Antibody Fv design against a Pseudomonas ATPase

The target was an ATPase from Pseudomonas, possibly just one domain of it. The site lay on short helices and the loops around them, with a small contribution from a strand. What is described here as an effect on binding was calculated rather than measured, as were all the structures.

Target sequence: MRNFTVQYLFNGELRSHLFELKQEQLPVHEAALHLLELHFGDAENGLIMPPADASPEEIVQQAEVVGLTQIKVLD

Starting design: VH: EVQLVESGAEVKKPGASVKVSCKASGYTFTKFVMHWVRQAPGQRLEWMGWIIVSKGVTKYSQKFQDRVTITRDTSASTAYMELSSLRSEDTAIYYCARPLPYDRRLRSSHYTAALLYWGQGTLVTVSS VL: QSALTQPASVSGSPGQSITISCTGTSSDIGGKGGVSWFQQHPGKAPKLMLYDFSKRPSGVSSRFSGSKSGNTASLTISGLQAEDEADYYCSSVDNNLNVVFGGGTKLTVL

Structure prediction before any mutation:
């Protein structure tokens, strides 16, 4: 288990969240998916969560549509 | 039982604004997106936008984005749609609609607007 | 283009099957847009019959089925009944994540 601190804007407001994950690296698009699940995972309607086969670019773009921007994984 | 109960019919003059309410019950209001869809007499359904109730984040149809405002009051379990600068062409039935629950274990490879529950509709008539 | 094309009307006799088409573009049905189908009786709100092309919500009869080929989705109603007489709308999602609807199809049961 490793800790990853993810900084981002939610509707322009600066936020930070700590994810504890079984992996050595956290790419930005995976951080975006975790943020989408954190904020919307139980409440979405098939328009918020990316499709199962979404590309890294599609995942980040979907996060931006719902107000999750400037996603950065901090050291 | 999930229910969406909309406010009553309204008669408005051109240039006015209307605010339609949609009171939700039978589920956790903050767990779902709420959509607004209208239907002019004899016409197709038109999507106006949605709100992510928990966060207040909205997306509007390009057609309506300059005149529509979608809001909610989480303490009252109520969503609102306000349409300004009304014209006779805005005469329609206005619906709120809630999507099907998402099961992340069965994620689709497609985006889907599966609008499962609908309000009864609010007739807004715009006339001189 | 964000409009979906449906035939204006279709008809069938009780017990027959009918199919209603919904044609979009590579920017919706041919892309990442799933299709939902709605039944609407006069004076009533729409009722969701199918979503994601072919999935039925709980309580919808197995007489309603759906398929996709290229940019076209289809709703098939088997064993037509008088209560199936209604307007039918398809919907999809375009590349900008807007919900789009078809013009509707009036089904008459003769």
């Amino acid at each position: 288990m490793r800790n990853f601190t993810v900084q981002y804007l939610f509707n322009g407001e600066l936020r930070s969240h700590l994810f504890e994950l079984k992996q050595e690296q956290l790419p930005v698009h995976e951080a975006a998916l975790h943020l989408l699940e954190l904020h919307f995972g139980d409440a979405e309607n098939g328009l918020i969560m990316p499709p199962a086969d979404a590309s890294p670019e599609e995942i980040v773009q979907q996060a931006e549509v719902v107000g999750l921007t400037q996603i950065k994984v901090l050291d | 039982e999930v229910q969406l109960v909309e406010s009553g019919a309204e008669v408005k003059k051109p240039g006015a604004s209307v605010k339609v309410s949609c009171k939700a019950s039978g589920y956790t209001f903050t767990k779902f997106v709420m959509h607004w869809v209208r239907q002019a007499p004899g016409q197709r359904l038109e999507w106006m936008g949605w709100i992510i109730v928990s966060k207040g984040v909205t997306k509007y149809s390009q057609k309506f984005q300059d005149r529509v405002t979608i809001t909610r009051d989480t303490s009252a379990s109520t969503a609102y749609m306000e349409l300004s600068s009304l014209r006779s062409e805005d005469t329609a039935i206005y619906y709120c609609a809630r999507p099907l629950p998402y099961d992340r274990r069965l994620r689709s490879s497609h985006y889907t607007a599966a609008l499962l529950y609908w309000g009864q509709g609010t007739l807004v008539t715009v006339s001189s | 283009q964000s409009a979906l094309t449906q035939p204006a009307s279709v008809s069938g006799s009780p017990g027959q099957s009918i199919t209603i088409s919904c044609t979009g573009t590579s920017s919706d049905i041919g892309g990442k847009g799933g299709v939902s189908w709605f039944q609407q009786h006069p004076g009533k709100a729409p009722k969701l019959m199918l979503y994601d092309f072919s999935k039925r919500p709980s309580g919808v009869s197995s007489r309603f089925s759906g398929s996709k080929s290229g940019n076209t989705a289809s709703l098939t109603i088997s064993g037509l009944q008088a209560e199936d007489e209604a307007d039918y709308y398809c919907s999809s999602v375009d590349n900008n994540l807007n919900v789009v609807f078809g013009g509707g199809t009036k089904l008459t049961v003769l």

Numbering is sequential along each chain. Binder residues are marked VH or VL, and unmarked residues belong to the target. Each candidate was built on the running best and compared with it.

The first candidate, VH Val57Arg with VL Leu97Arg, left predicted binding about the same. The VH valine had rested on Phe10 and Val66, whereas its arginine hydrogen-bonded to Asn11 and the backbone of Val65 and Val66. The VL arginine exchanged contact with Val65 for a hydrogen bond to Gln62. The polar gains may only have offset the lost hydrophobic contacts, and the starting design stayed.

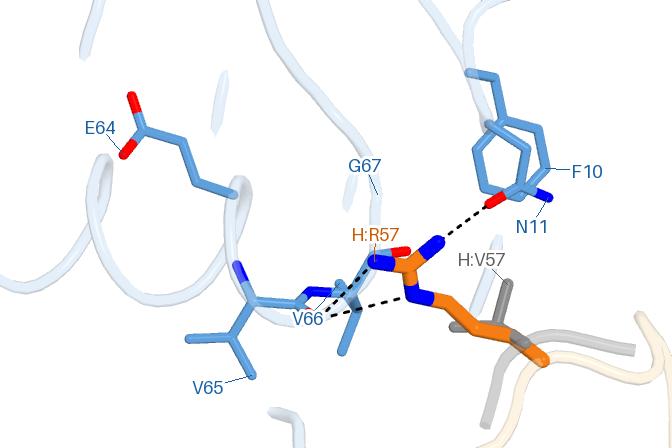
VH Val57Arg near Phe10, Asn11, Val65 and Val66, with the old side chain gray, the new one orange and target residues blue. Each close-up shows one of several predicted models, with close polar atoms joined by dashes; the discussion ignores those that don't recur across predictions.

VH Phe32Leu with VH Ile52Phe made no appreciable difference to the calculation. VH Phe32 had made no lasting contact, and leucine only brushed Ala43 and Glu44. At VH 52, phenylalanine kept Phe40 and reached Ala43 but gave up Ile48 and Val66, so the larger side chain seemed to shift the contact without improving it. Neither was kept.

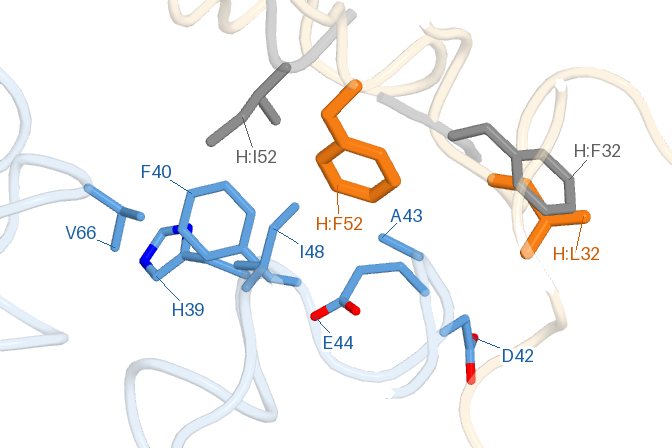
VH Ile52Phe and VH Phe32Leu with Phe40, Ala43, Glu44, Ile48 and Val66.

Pairing VH Phe32Leu with VH Lys55Ile left the modelled interaction essentially level. The leucine now met Ala43. The isoleucine kept the lysine's contact with Phe10 but traded His39 and Phe40 for Asn11 and Val66, while VH Val57 lost Val66. This looked like a reshuffling of contacts, and it was not carried forward.

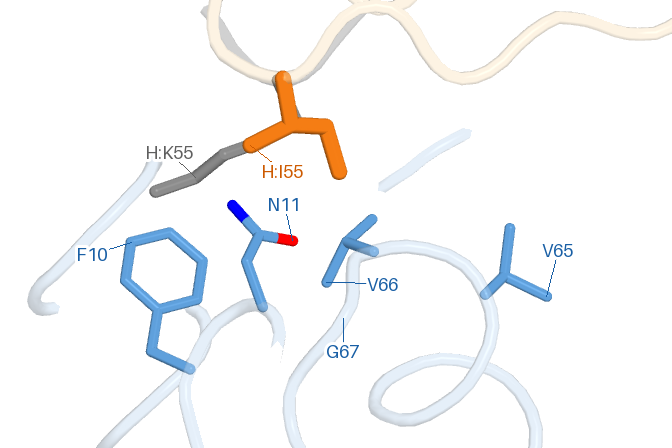
VH Lys55Ile near Phe10, Asn11 and Val66, with the old binder overlaid on the new pose.

VH Arg107Gly, on its own, was predicted to be neutral. The arginine in CDR-H3 had hydrogen-bonded to the backbone of Pro50 and Pro51 and lain against Ala52, which glycine merely grazed. Those bonds apparently added little, perhaps because water could satisfy the same backbone groups. The arginine stayed.

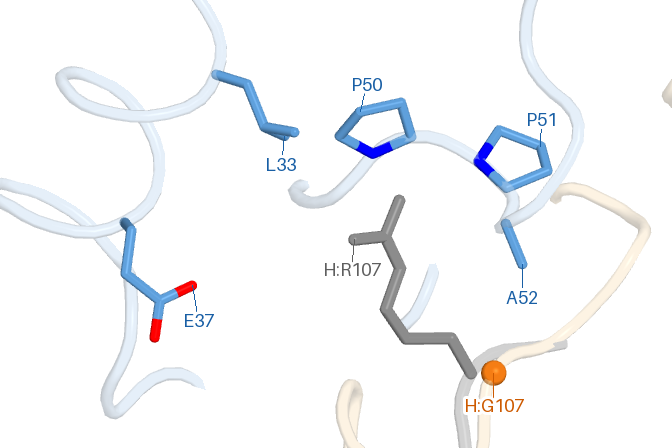
VH Arg107Gly with Pro50, Pro51 and Ala52.

VH Phe32Ile with VH Trp50His was disfavored by the calculation. The tryptophan had sat lightly against Leu47 and Val66, but the candidate could not be placed reliably on the target, so its contacts offered no explanation. Since leucine had been tolerated at VH 32, losing the large ring at VH 50 was the likelier cause, though this was not isolated.

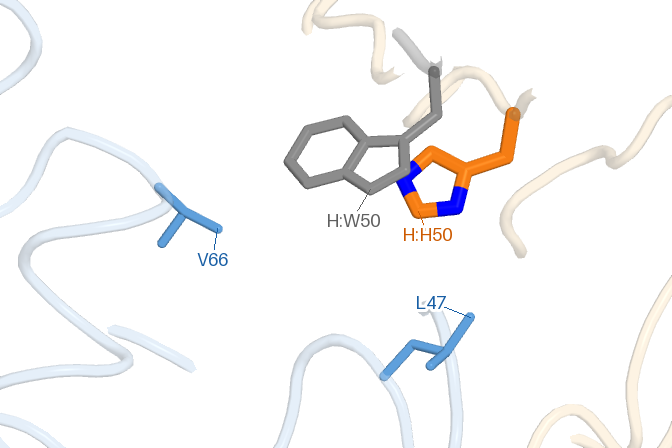
VH Trp50His with Leu47 and Val66.

VH Tyr102Arg with VL Asn96Leu was predicted to improve binding greatly. The tyrosine had lain against Glu44 and Met49. Arginine hydrogen-bonded to the backbone of Gly41 and Ala43 and ran alongside Glu44 and Asn45, plausibly a good match for an acidic loop with available carbonyls. VL Leu96 reached Gln61, where asparagine had made no lasting contact. VH Arg104 also gained a bond to the Asp42 backbone and VH Trp50 settled against Leu47, although VL Lys32 lost its salt bridge to Asp53. The pair shared the credit and entered the running best.

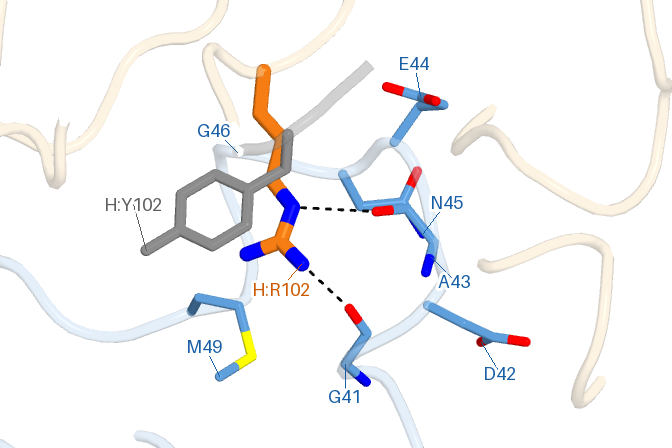
VH Tyr102Arg with Gly41, Ala43, Glu44, Asn45 and Met49.

VH Ile52Leu with the reversion VH Arg102Tyr weakened the modelled interaction. Leucine retained Phe40 but lost Ile48 and Val66. Tyrosine lay along Glu44 to Gly46 without the arginine's backbone bonds, and VH Arg104 lost its hold on Asp42 and Glu44. This fitted a role for arginine at VH 102, though the leucine could also have contributed. Both were dropped.

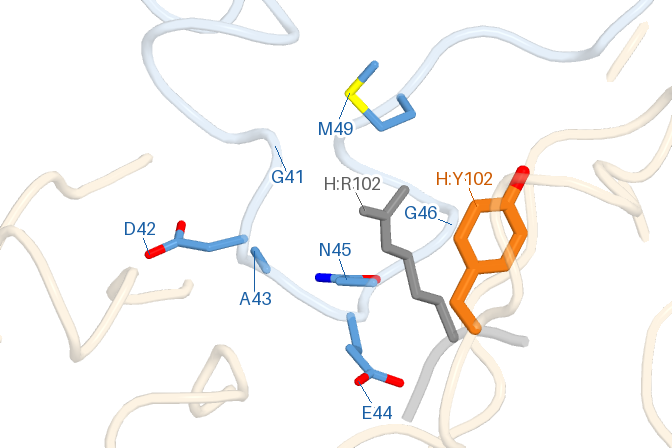
VH Arg102Tyr with Gly41, Ala43, Glu44, Asn45 and Gly46.

The calculation strongly disfavored VH His35Ile with VH Ile52Met. Isoleucine only skimmed Leu47, as histidine had, and methionine kept Phe40, Ile48 and Val66, so the direct contacts did not explain the result. Elsewhere, VH Val33 lost Ile48, VH Tyr111 lost Leu47 and VH Arg104 lost its salt bridge to Glu44. The replacements may have disturbed the support beneath the binding loops.

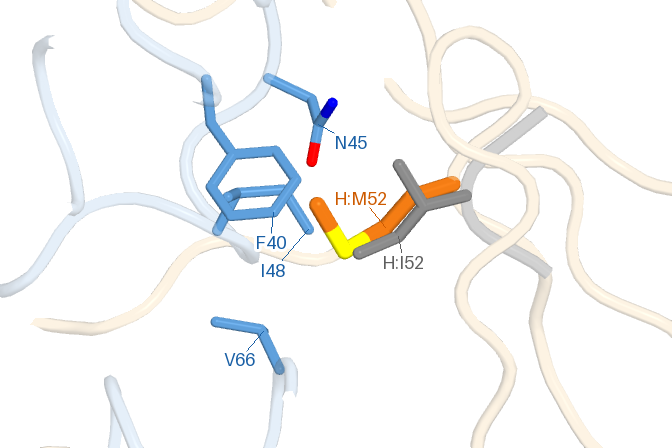
VH Ile52Met with Phe40, Ile48 and Val66.

The single replacement VH Tyr111Ile was expected to help. Tyrosine had contacted Leu47, Pro50, Pro51 and Gln62, hydrogen-bonding to the last, while isoleucine kept only Leu47 and Pro51. The shorter reach did not itself explain a gain, but the bulky ring may have fitted awkwardly, and its hydrogen bond appeared dispensable. This candidate became the running best.

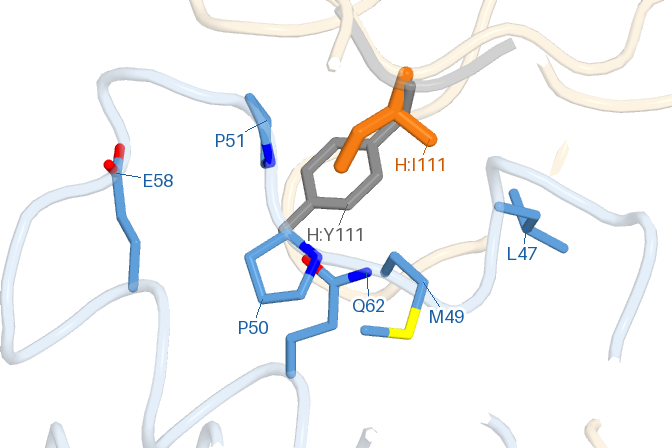
VH Tyr111Ile with Leu47, Pro50, Pro51 and Gln62.

VH Pro99Tyr with VH Arg107Ser was predicted to impair binding. Tyrosine added Leu47 to the proline's contact with Asn45, serine lost the arginine's contacts with Pro50 to Ala52, and VH Arg104 let go of the Asp42 backbone. Because glycine had earlier been tolerated at VH 107, suspicion fell more on losing the proline, which may have shaped CDR-H3. Neither was kept.

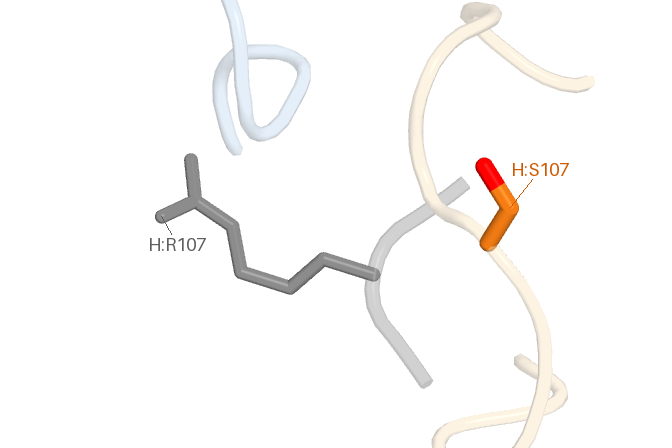
VH Arg107Ser, with the old binder overlaid on the new pose and no target residue near enough to draw.

With VH Val33Ser and VH Ser109Thr, the modelled interaction became much weaker. Serine kept Asn45 but lost the valine's contact with Ile48, while threonine turned a glancing approach into contact with Asp53. VH Trp50 shifted from Leu47 and Val65 to Ile48. A small polar residue probably covered this hydrophobic patch poorly, although the two effects were not separated.

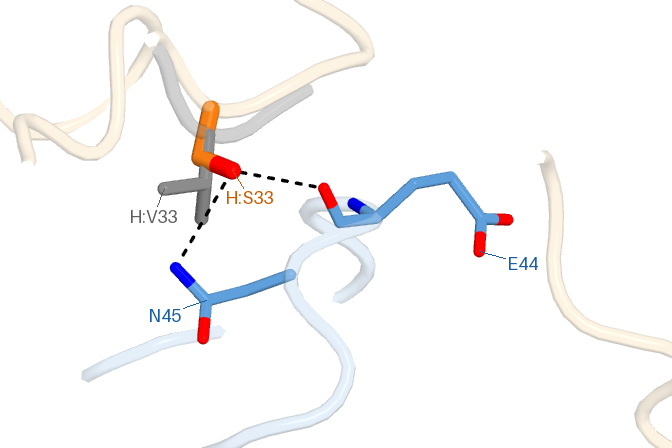
VH Val33Ser near Glu44 and Asn45, with the old binder overlaid on the new pose.

VH Lys55Glu with VH Ile111Arg was favored by the calculation. Glutamate kept Phe10 and Phe40 but lost His39, and arginine kept Pro51 but lost Leu47. Neither formed a salt bridge, so the contacts left the gain unexplained. A longer-range attraction between arginine and the acidic target was one possibility. Both replacements joined the running best.

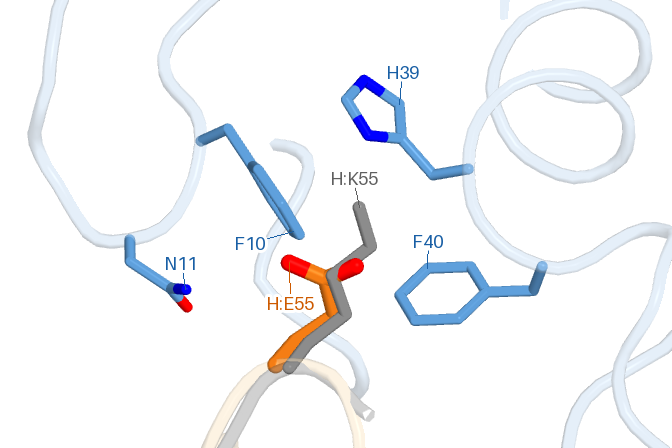
VH Lys55Glu with Phe10, His39 and Phe40.

VH Phe32His with VH Thr112Ser was expected to hurt. The phenylalanine had by now come to rest on Glu44, and histidine added a hydrogen bond to its backbone. Serine bonded backbone to backbone with Gly46, which threonine had only brushed. However, VH Lys31 and VH Pro101 lost Glu44 and VH Arg102 lost Gly41, so the new bonds seemed to come at the expense of the existing grip. Both were dropped.

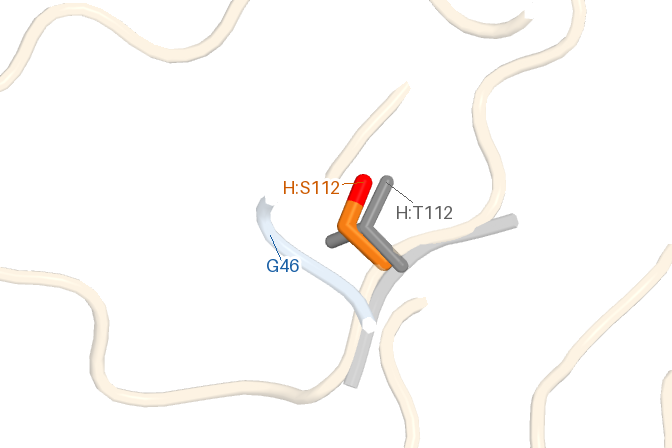
VH Thr112Ser with Gly46.

Predicted binding was impaired by VH His35Tyr with VH Ser108Met. Tyrosine pressed more closely on Leu47, and methionine simply kept the serine's backbone bond to Ala52. Meanwhile VH Trp50 lost Val65, and VH Arg102 and VH Arg104 lost their bonds to Ala43 and Asp42, respectively. The extra bulk may have displaced these neighbors, and the running best stood.

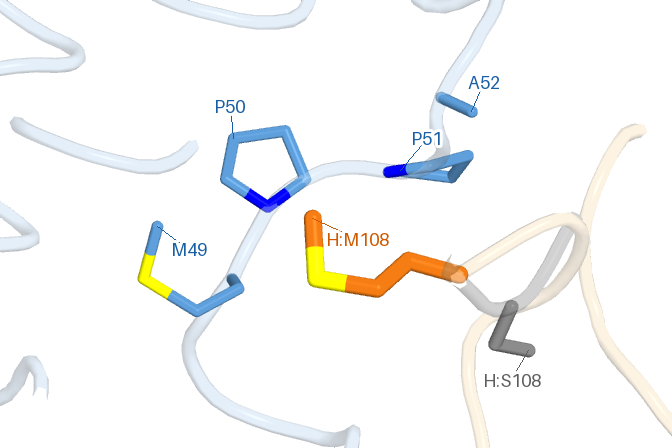
VH Ser108Met with Met49, Pro50, Pro51 and Ala52.

VH Pro99Trp with VH Arg102Pro made the modelled interaction far weaker. Tryptophan exchanged Asn45 for Glu44, Gly46 and Leu47. Proline at VH 102 contacted only Asn45, losing the bonds to the backbone of Gly41, Ala43 and Glu44. Proline has no hydrogen-bond donor in either side chain or backbone, which offered a likely reason, though the tryptophan may have added to the damage.

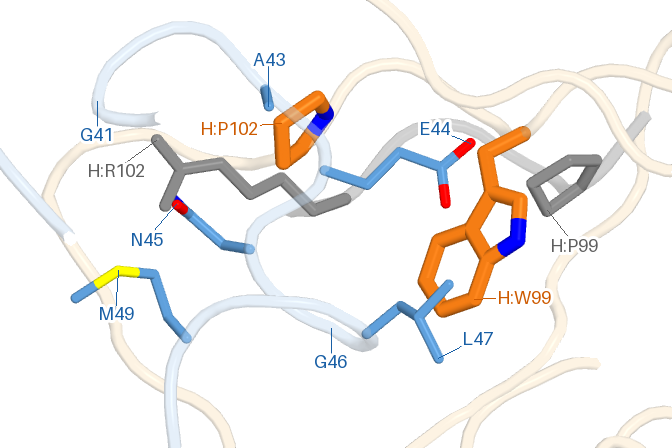
VH Arg102Pro and VH Pro99Trp with Gly41, Ala43, Glu44, Asn45, Gly46 and Leu47.

The calculation disfavored VH Arg107Gln with VH Ser108Glu. Glutamine kept Ala52 and added a bond to the Pro50 backbone, glutamate preserved the backbone bond to Ala52, and VH Arg111 gained a bond to Gln62. The contacts therefore did not account for the decline. Making CDR-H3 more negative against an acidic surface may have been responsible.

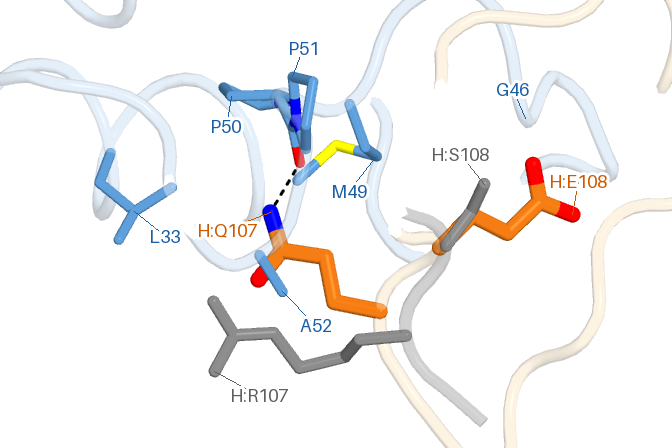
VH Arg107Gln and VH Ser108Glu with Pro50, Pro51 and Ala52.

The best design overall carried VH Lys55Glu, VH Tyr102Arg, VH Tyr111Arg and VL Asn96Leu. It was predicted to bind far better than the starting design, and its interface was modelled with confidence.

Final design: VH: EVQLVESGAEVKKPGASVKVSCKASGYTFTKFVMHWVRQAPGQRLEWMGWIIVSEGVTKYSQKFQDRVTITRDTSASTAYMELSSLRSEDTAIYYCARPLPRDRRLRSSHRTAALLYWGQGTLVTVSS VL: QSALTQPASVSGSPGQSITISCTGTSSDIGGKGGVSWFQQHPGKAPKLMLYDFSKRPSGVSSRFSGSKSGNTASLTISGLQAEDEADYYCSSVDNLLNVVFGGGTKLTVL

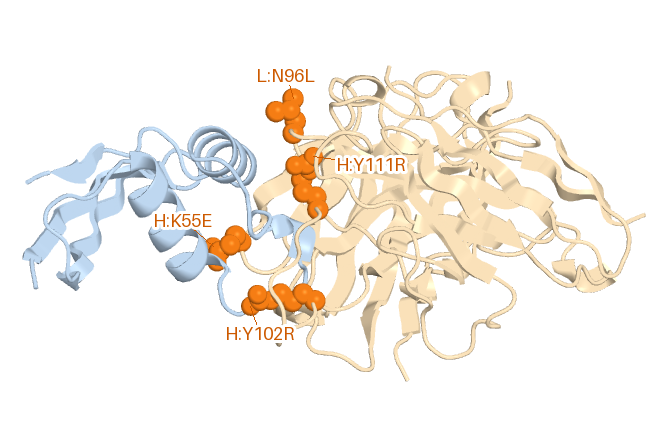
The whole final complex, with the target pale blue, the binder pale orange and side chains that differ from the start as orange spheres.

Taken together, the predictions favored a binder that offered hydrogen-bond donors and positive charge to the Gly41 to Glu44 loop, chiefly through arginines at VH 102 and VH 104. They also favored hydrophobic cover for Phe40, Leu47, Ile48, Val65 and Val66, supplied by VH Val33, VH Trp50, VH Ile52, VL Val93 and VL Leu97, with VL Leu96 beside Gln61. At VH 111, near Pro51, isoleucine was preferred to tyrosine, and arginine did well together with glutamate at VH 55. The bond from VH 108 to Ala52 needed only backbone, and the side chain at VH 107 appeared to matter little.

The predictions argued against polar residues at VH 33 or VH 50, aromatic rings in place of VH Pro99, replacing VH His35 or VH Arg102, and an acidic residue at VH 108, although each was seen only alongside another replacement. Extra hydrogen bonds alone were no guarantee of better predicted binding, particularly when they loosened the hold on the acidic loop.